# Fitting a minibinder to a helix and loop surface of a diguanylate cyclase

The site considered here, on a bacterial diguanylate cyclase, poses a problem of mixed chemistry. Aromatic and aliphatic side chains lie beside lysines and arginines, and a neighbouring loop exposes its polar backbone. A binder must cover the nonpolar surface without burying charges or hydrogen-bonding groups that have no partner.

Target sequence: MFEFWNAIKKQRFEEEVKKIEDEISRSKRFNYSFGVFVVDISHTTPKGISNLMPGKTISFHLMRKYIRGYDKLFGPFFRRYYIILPQSDRNAVNAVKQRIYKLAEEYNWGDLSIGEAVYDEDGKSALALLDTAISRLSS

Starting minibinder, 72 residues: SEVDKLTRAEGQKLLKEAADVIIDFVNQGDGELMRRASRAAAFRRKAAYYLEVEGDKHKFVEYFNLAAKQLQ

A model of the two together, with the target as the first chain:
């Protein structure tokens, strides 16, 4: 019944896992840590995503503005954004998390939830990092 | 049939998921993905109409799958 949709869902998940695996490989090679965010927008105020047409969403553009140029922002899909913060320790990850919450508050986005994980402190595989980040969404 | 077992809540969830992928296509900034996103949004709006206004599950599935084809 929904064969195309199920294939898209699987592909998007595999693409996110691959992006995290690439960052793990770089971090291993250079002996750095990095951060992963899962940003849940399920409970945010549904504001004028009237631009599901041409153009970029306000929330994506604002979030892009407040993370570093070399940070990677992906999504949204399945009510979540994903952020990779290269070369970031626990303190840097926490600082970015607080900036995103402040942005959400300033622009009145609603109940944004962020779960974080730090390689390799919180896990050594992409799935372990994602599981950790997802487990922290309610906090 | 399988279509007859589809609940309204399941249809609403699918519509939200498709909206997310449409937004992701828009965020890529690519002209081709933008045109596909535009077509997908039109099909998604028709699917939503049949689900929410008509309660026509067969038409919902038809238009939802047309939206999904644009997002491949």
């Amino acid at each position: 019944m929904f064969e195309f949709w199920n294939a898209i869902k699987k592909q998007r998940f595999e693409e996110e896992v691959k992006k995290i695996e690439d960052e793990i490989s770089r971090s291993k090679r250079f002996n750095y840590s990095f951060g992963v965010f899962v940003v849940d927008i399920s409970h945010t105020t549904p504001k004028g995503i009237s631009n599901l047409m041409p153009g970029k969403t306000i929330s994506f553009h604002l979030m892009r503005k407040y993370i570093r140029g070399y940070d990677k922002l992906f999504g949204p899909f399945f009510r979540r954004y994903y952020i990779i913060l290269p070369q970031s320790d626990r303190n840097a990850v926490n600082a970015v998390k607080q900036r995103i919450y402040k942005l959400a508050e300033e622009y009145n986005w609603g109940d944004l939830s962020i779960g974080e994980a730090v390689y390799d402190e919180d896990g050594k595989s992409a799935l372990a990092l994602l599981d950790t980040a997802i487990s922290r969404l309610s906090s | 049939s399988e279509v007859d077992k589809l609940t309204r809540a399941e249809g609403q969830k699918l519509l939200k998921e498709a909206a997310d992928v449409i937004i992701d296509f828009v965020n890529q900034g690519d002209g081709e993905l933008m045109r596909r996103a535009s077509r997908a949004a039109a099909f998604r709006r028709k699917a939503a109409y049949y689900l929410e206004v008509e309660g026509d599950k067969h038409k919902f599935v038809e238009y939802f799958n047309l939206a999904a084809k644009q997002l491949q």

Every structure and every change in binding described here is computed by a model, not measured.

The starting binder engages the target through its first and third helices and the loops at its ends. It meets the target's N-terminal residues M1 and F2, the helix carrying F4, W5, K9 and R12, and the loop from G75 to R79. Each trial mutates the parent sequence, meaning the best design so far, and is compared with it.

## 1. A48->K

With A48->K, predicted binding is essentially unchanged. The position lies on the binder's second helix, and neither alanine nor lysine keeps contact with the target, so the new charge has no evident partner there. The modelled binder settles somewhat differently, to no net benefit, and the parent stays.

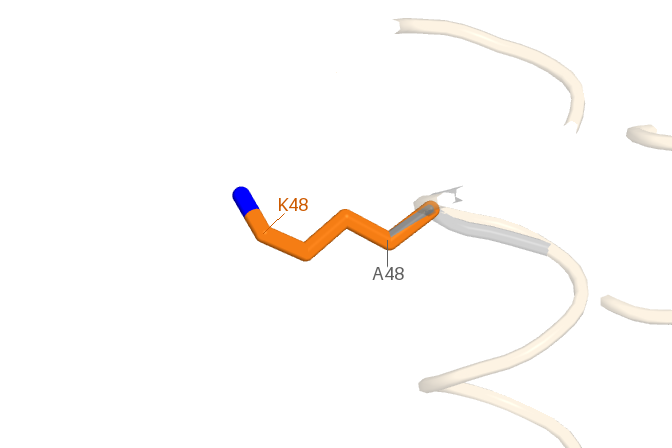
A48->K with the old binder laid onto the new pose, old side chain gray and new orange; no target residue, blue in these close-ups, is near enough to draw. Here and below, any dashes link polar atoms that lie close in one sampled model; the description keeps to bonds found in a majority of the models.

## 2. G11->A

The G11->A variant comes out level with the parent in the prediction. Alanine generally stabilizes a helix better than glycine does, but this first-helix position has no lasting contact with the target in either form. The mutation is not kept.

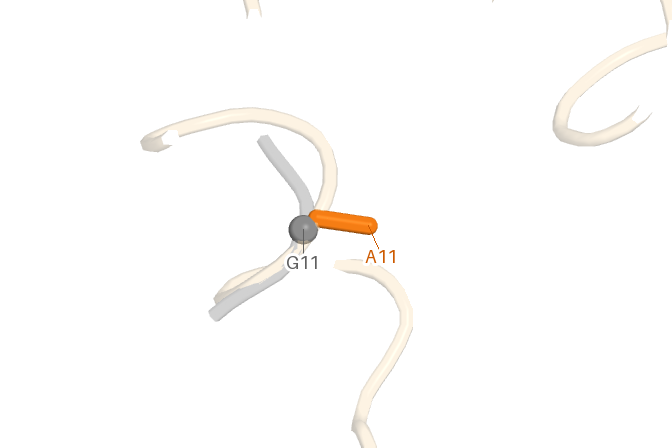
G11->A, with no target residue near enough to draw.

## 3. E2->A + A68->H

The pair E2->A + A68->H is predicted to bind far worse, and the model cannot place the binder reliably. In the parent, E2 in the opening loop rests against target M1, while A68 in the third helix grazes target F4, W5 and I8. A larger, more polar histidine may crowd that hydrophobic patch, or the loss of glutamate may matter. The trial cannot separate the two, and both are discarded.

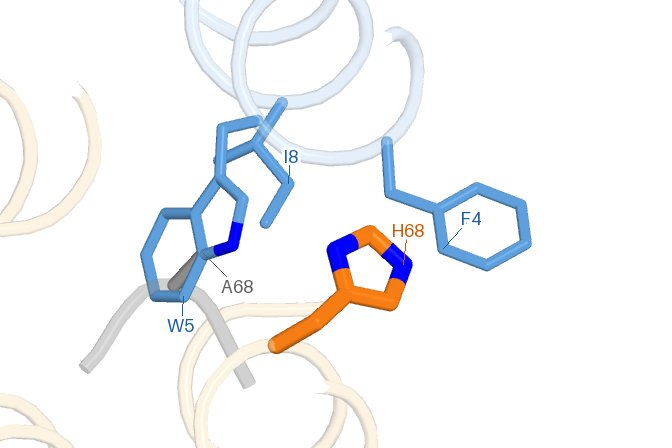
A68->H beside target F4, W5 and I8.

## 4. V21->F

V21->F comes out ahead in the prediction. Valine, on the first helix, reaches only target W5, whereas phenylalanine also meets I8 and F78. The ring probably fills nonpolar space between the target's helix and loop that valine leaves open. The binder also moves, and its D24 gains hydrogen bonds to the backbone of target F78 and R79. This variant becomes the parent sequence.

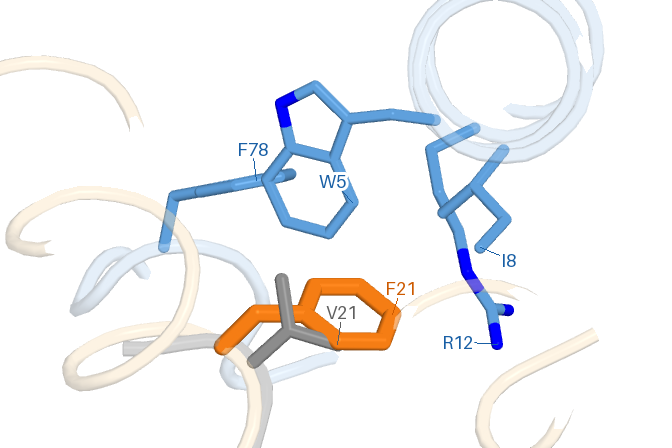
V21->F among target W5, I8, R12 and F78, with the old binder laid onto the new pose.

## 5. Q72->A

Q72->A makes no appreciable difference to predicted binding. The binder's terminal glutamine touches target F4 and I8, and alanine retains only I8. The contact with F4 therefore seems to contribute little, as might be expected at a mobile chain end. The parent is retained.

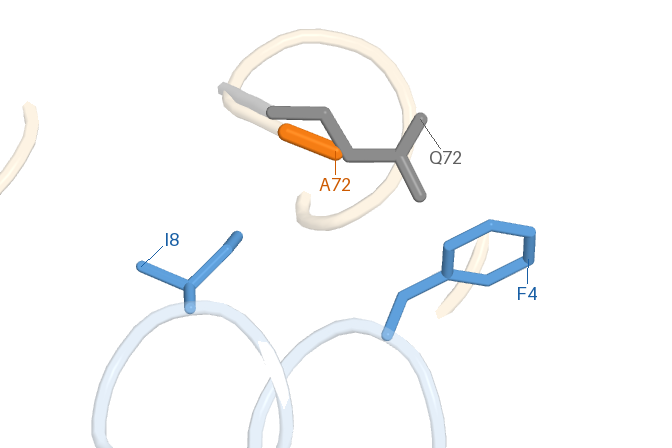
Q72->A next to target F4 and I8.

## 6. D24->N + Q72->A

Predicted binding is stronger with D24->N + Q72->A. In the parent, first-helix D24 lies against target P76, forms a salt bridge with R79 and hydrogen bonds to the backbone of F78 and R79. Asparagine instead bonds to the backbone of G75 and sits against G75 and F77. As the binder repositions, its D20 picks up the bond to the F78 backbone. A72 again touches only target I8.

Because Q72->A alone has no effect on the same parent, the gain probably comes from N24. Its amide can donate a hydrogen bond to a backbone carbonyl, which aspartate cannot, and it may be easier to bury beside a phenylalanine. Both mutations are carried forward.

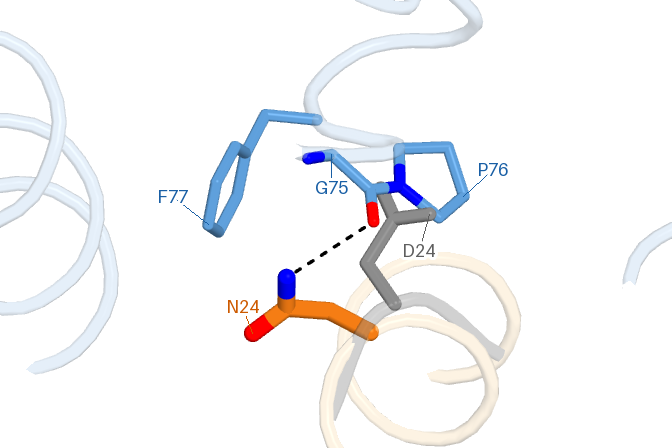
D24->N beside target G75, P76 and F77, with the old binder laid onto the new pose.

## 7. E17->W

E17->W falls far behind in the prediction, leaving no dependable model of the complex. The first-helix glutamate lies against target W5 and K9, hydrogen bonding to the former and forming a salt bridge with the latter. Tryptophan can reproduce neither interaction and adds considerable bulk, which plausibly explains the loss despite the aromatic neighbours. The parent keeps E17.

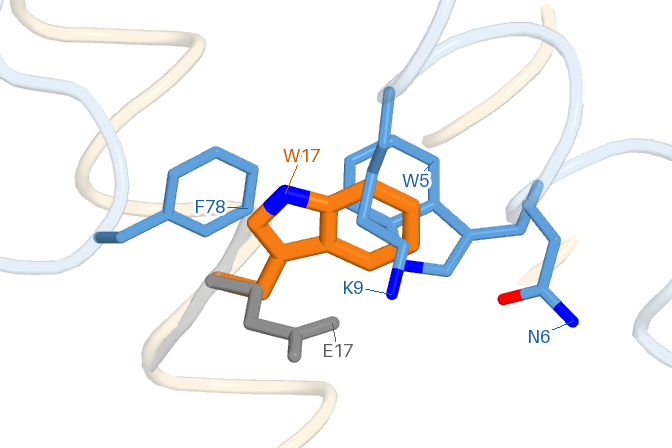
E17->W near target W5, N6, K9 and F78, with the variant laid onto the earlier design's pose.

## 8. D20->E + N24->L

For D20->E + N24->L, predicted binding is much weaker. Glutamate at binder position 20 preserves the salt bridge and backbone bond to target R79, but loses P76 and the bond to the F78 backbone. Leucine at 24 still touches target F77 but cannot hydrogen bond to G75. Binder F21 also loses target K9 and F78, while regaining I8. The loop appears to suit short polar side chains, although the penalty cannot be assigned to either mutation alone. Neither is adopted.

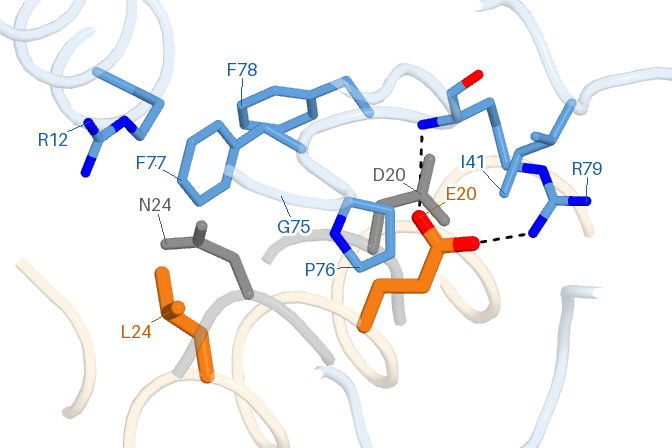
D20->E + N24->L with target R12, I41 and the stretch from G75 to R79.

## 9. K16->R

The prediction scarcely distinguishes K16->R from the parent. The exchange conserves positive charge at a first-helix position where neither residue engages the target consistently. A few contacts come and go elsewhere, and the parent stands.

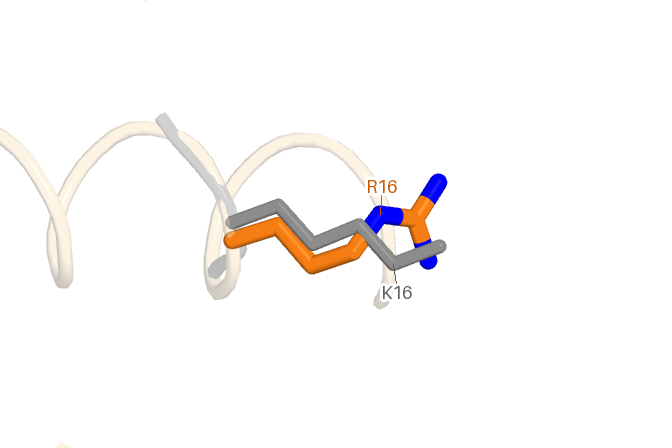
K16->R, with no target residue close enough to show.

## 10. G11->A

On the current parent, G11->A is predicted to bind much worse, unlike in trial 2. Position 11 still stays clear of the target. Binder F25 loses target R12, while F21 gains I8 and N65 gains a bond to the M1 backbone, but the same changes occur harmlessly in trial 9. The contacts do not explain this result. Glycine is retained.

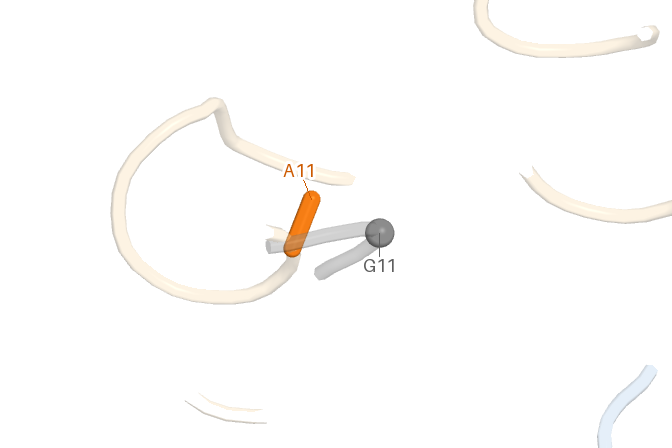
G11->A, again with no target residue within drawing range.

## 11. I23->L

I23->L leaves predicted binding about where it is. Both isomers reach target P76 from the first helix, with isoleucine also touching L52 and leucine touching K56 instead. This part of the interface seems to accept either aliphatic shape, and the parent is unchanged.

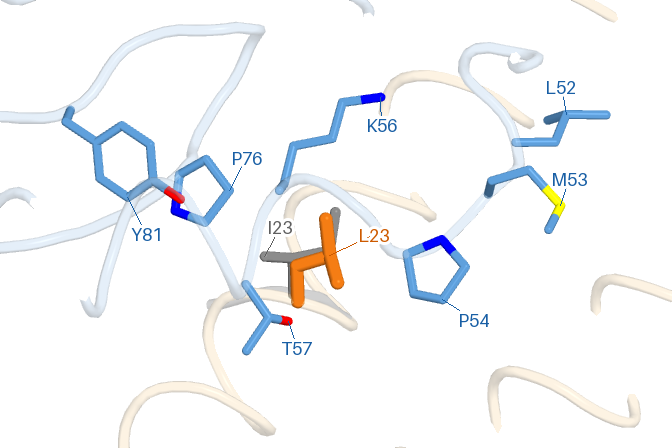
I23->L among target L52, M53, P54, K56, T57, P76 and Y81.

## 12. L71->D

With L71->D the design comes out far behind in the prediction, and its placement on the target becomes uncertain. Leucine, at the end of the third helix, rests on target W5. Aspartate removes that hydrophobic cover and would put a charge near the indole ring, probably at a high cost in desolvation. The mutation is dropped.

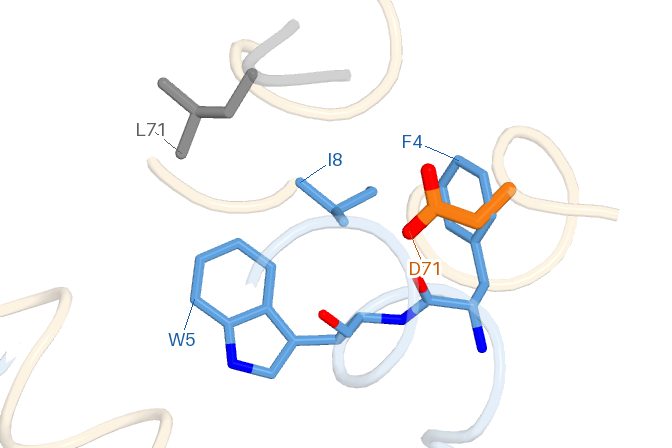
L71->D near target F4, W5 and I8, with the variant laid onto the earlier design's pose.

## 13. N65->Q

The N65->Q variant is predicted to bind better. In the parent, this third-helix asparagine only brushes target M1 and F2. Glutamine, longer by a methylene, hydrogen bonds to the M1 backbone, and the backbone of binder L71 gains a bond to target R12. Asparagine also reaches M1 in several earlier models, so the advantage may lie in a more comfortable geometry or in the bond to R12. Q65 enters the parent sequence.

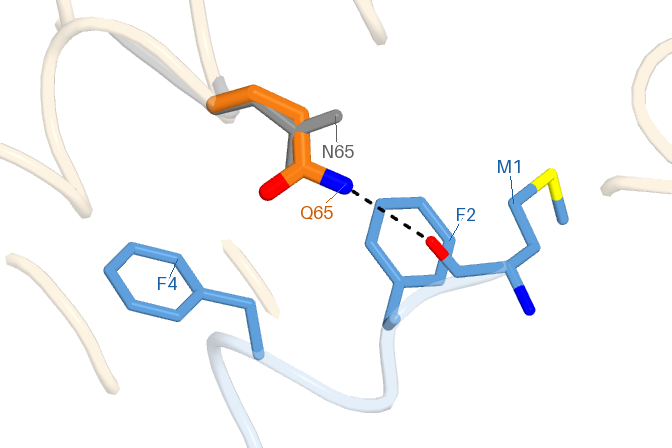
N65->Q beside target M1, F2 and F4.

## 14. F60->H

Predicted binding is far weaker after F60->H, with no trustworthy arrangement of the two chains. Binder F60, on the third helix, has only a glancing contact with target F2, which hardly accounts for so large a loss. The phenylalanine may support the binder's own hydrophobic core in a way that polar histidine cannot. F60 stays.

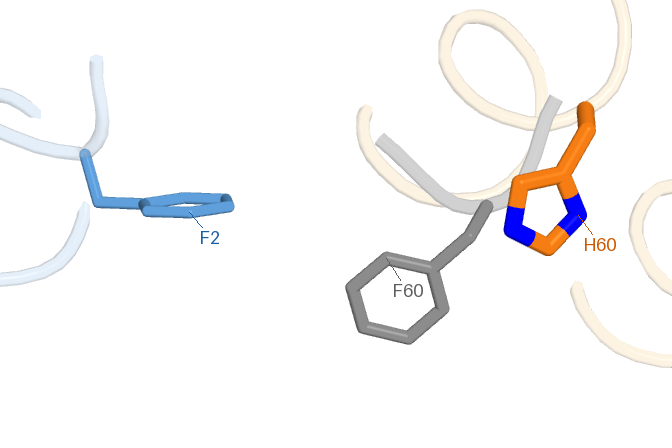
Binder F60->H near target F2, with the variant laid onto the earlier design's pose.

## 15. D56->N

D56->N neither helps nor harms predicted binding. Binder position 56 lies in a loop, and neither side chain holds a contact with the target, so its charge seems unimportant to the interface. The parent is kept.

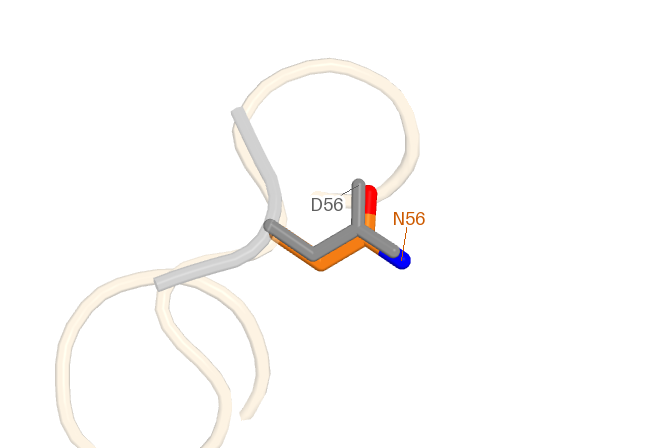
Binder D56->N, with no target residue near enough to draw.

## 16. V26->R

V26->R ties approximately with the parent in the prediction. The first-helix valine only skims target T57, and arginine finds no persistent partner. Binder N27 loses its hydrogen bond to target Y81 without evident cost. The mutation is not taken forward.

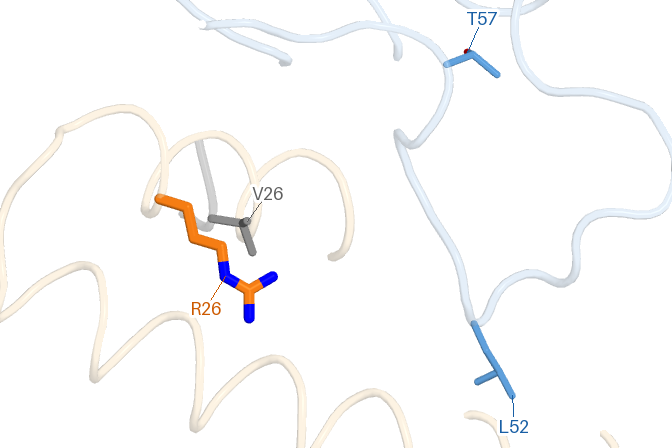
V26->R near target L52 and T57.

## 17. A72->Q

Restoring the terminal glutamine with A72->Q gives much the same predicted binding. Alanine touches target I8, whereas glutamine touches F4. As in trial 5, the position seems indifferent to the choice, which supports crediting N24 in trial 6. The parent retains alanine.

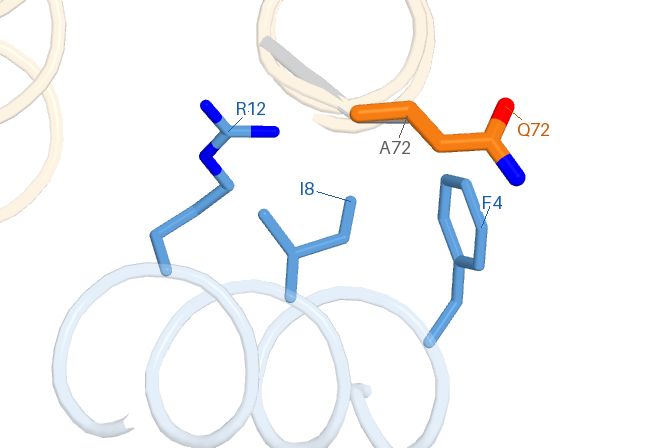
A72->Q beside target F4, I8 and R12.

## 18. I23->L

On this parent, I23->L is predicted to bind about equally well. Leucine keeps the isoleucine's contacts with target K56 and P76 and adds T57, but the extra contact brings no clear benefit. Isoleucine stays.

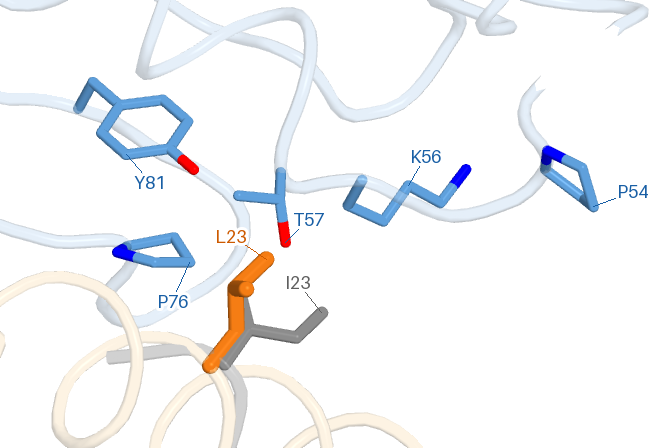
I23->L among target P54, K56, T57, P76 and Y81.

## The resulting design

The best design overall is that of trial 13, which carries V21->F + D24->N + N65->Q + Q72->A. It is predicted to bind far better than the starting sequence, and its interface is modelled with confidence.

Final sequence: SEVDKLTRAEGQKLLKEAADFIINFVNQGDGELMRRASRAAAFRRKAAYYLEVEGDKHKFVEYFQLAAKQLA

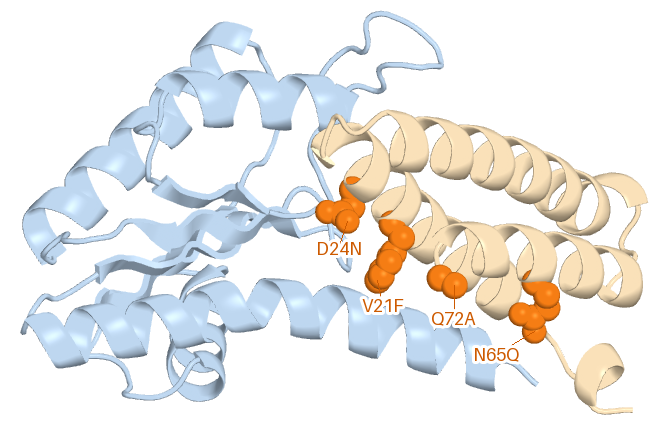
The whole final complex, with the target pale blue, the binder pale orange and the side chains that differ from the start as orange spheres.

## What the target asks of a binder

The predictions favor a hydrophobic centre built around target W5. An aromatic side chain at binder position 21 spans W5 and the loop's F77 and F78, while A18, F64, A68 and L71 complete the cover of the tryptophan. Binder L14, V61 and F64 meet target F2.

Around this centre, the predictions favor polar groups matched in length and charge to their partners. Binder E17 pairs with target W5 and K9, and D20 with R79. A neutral asparagine at 24 suits the loop around G75, and glutamine at 65 reaches the M1 backbone.

The changes to avoid are tryptophan at 17, aspartate at 71, histidine at 60, and the combinations D20->E + N24->L and E2->A + A68->H. Glycine is the safer choice at 11, for reasons that remain unclear. Binder positions 16, 23, 26, 48, 56 and 72 tolerate the substitutions tried, but yield no predicted gain.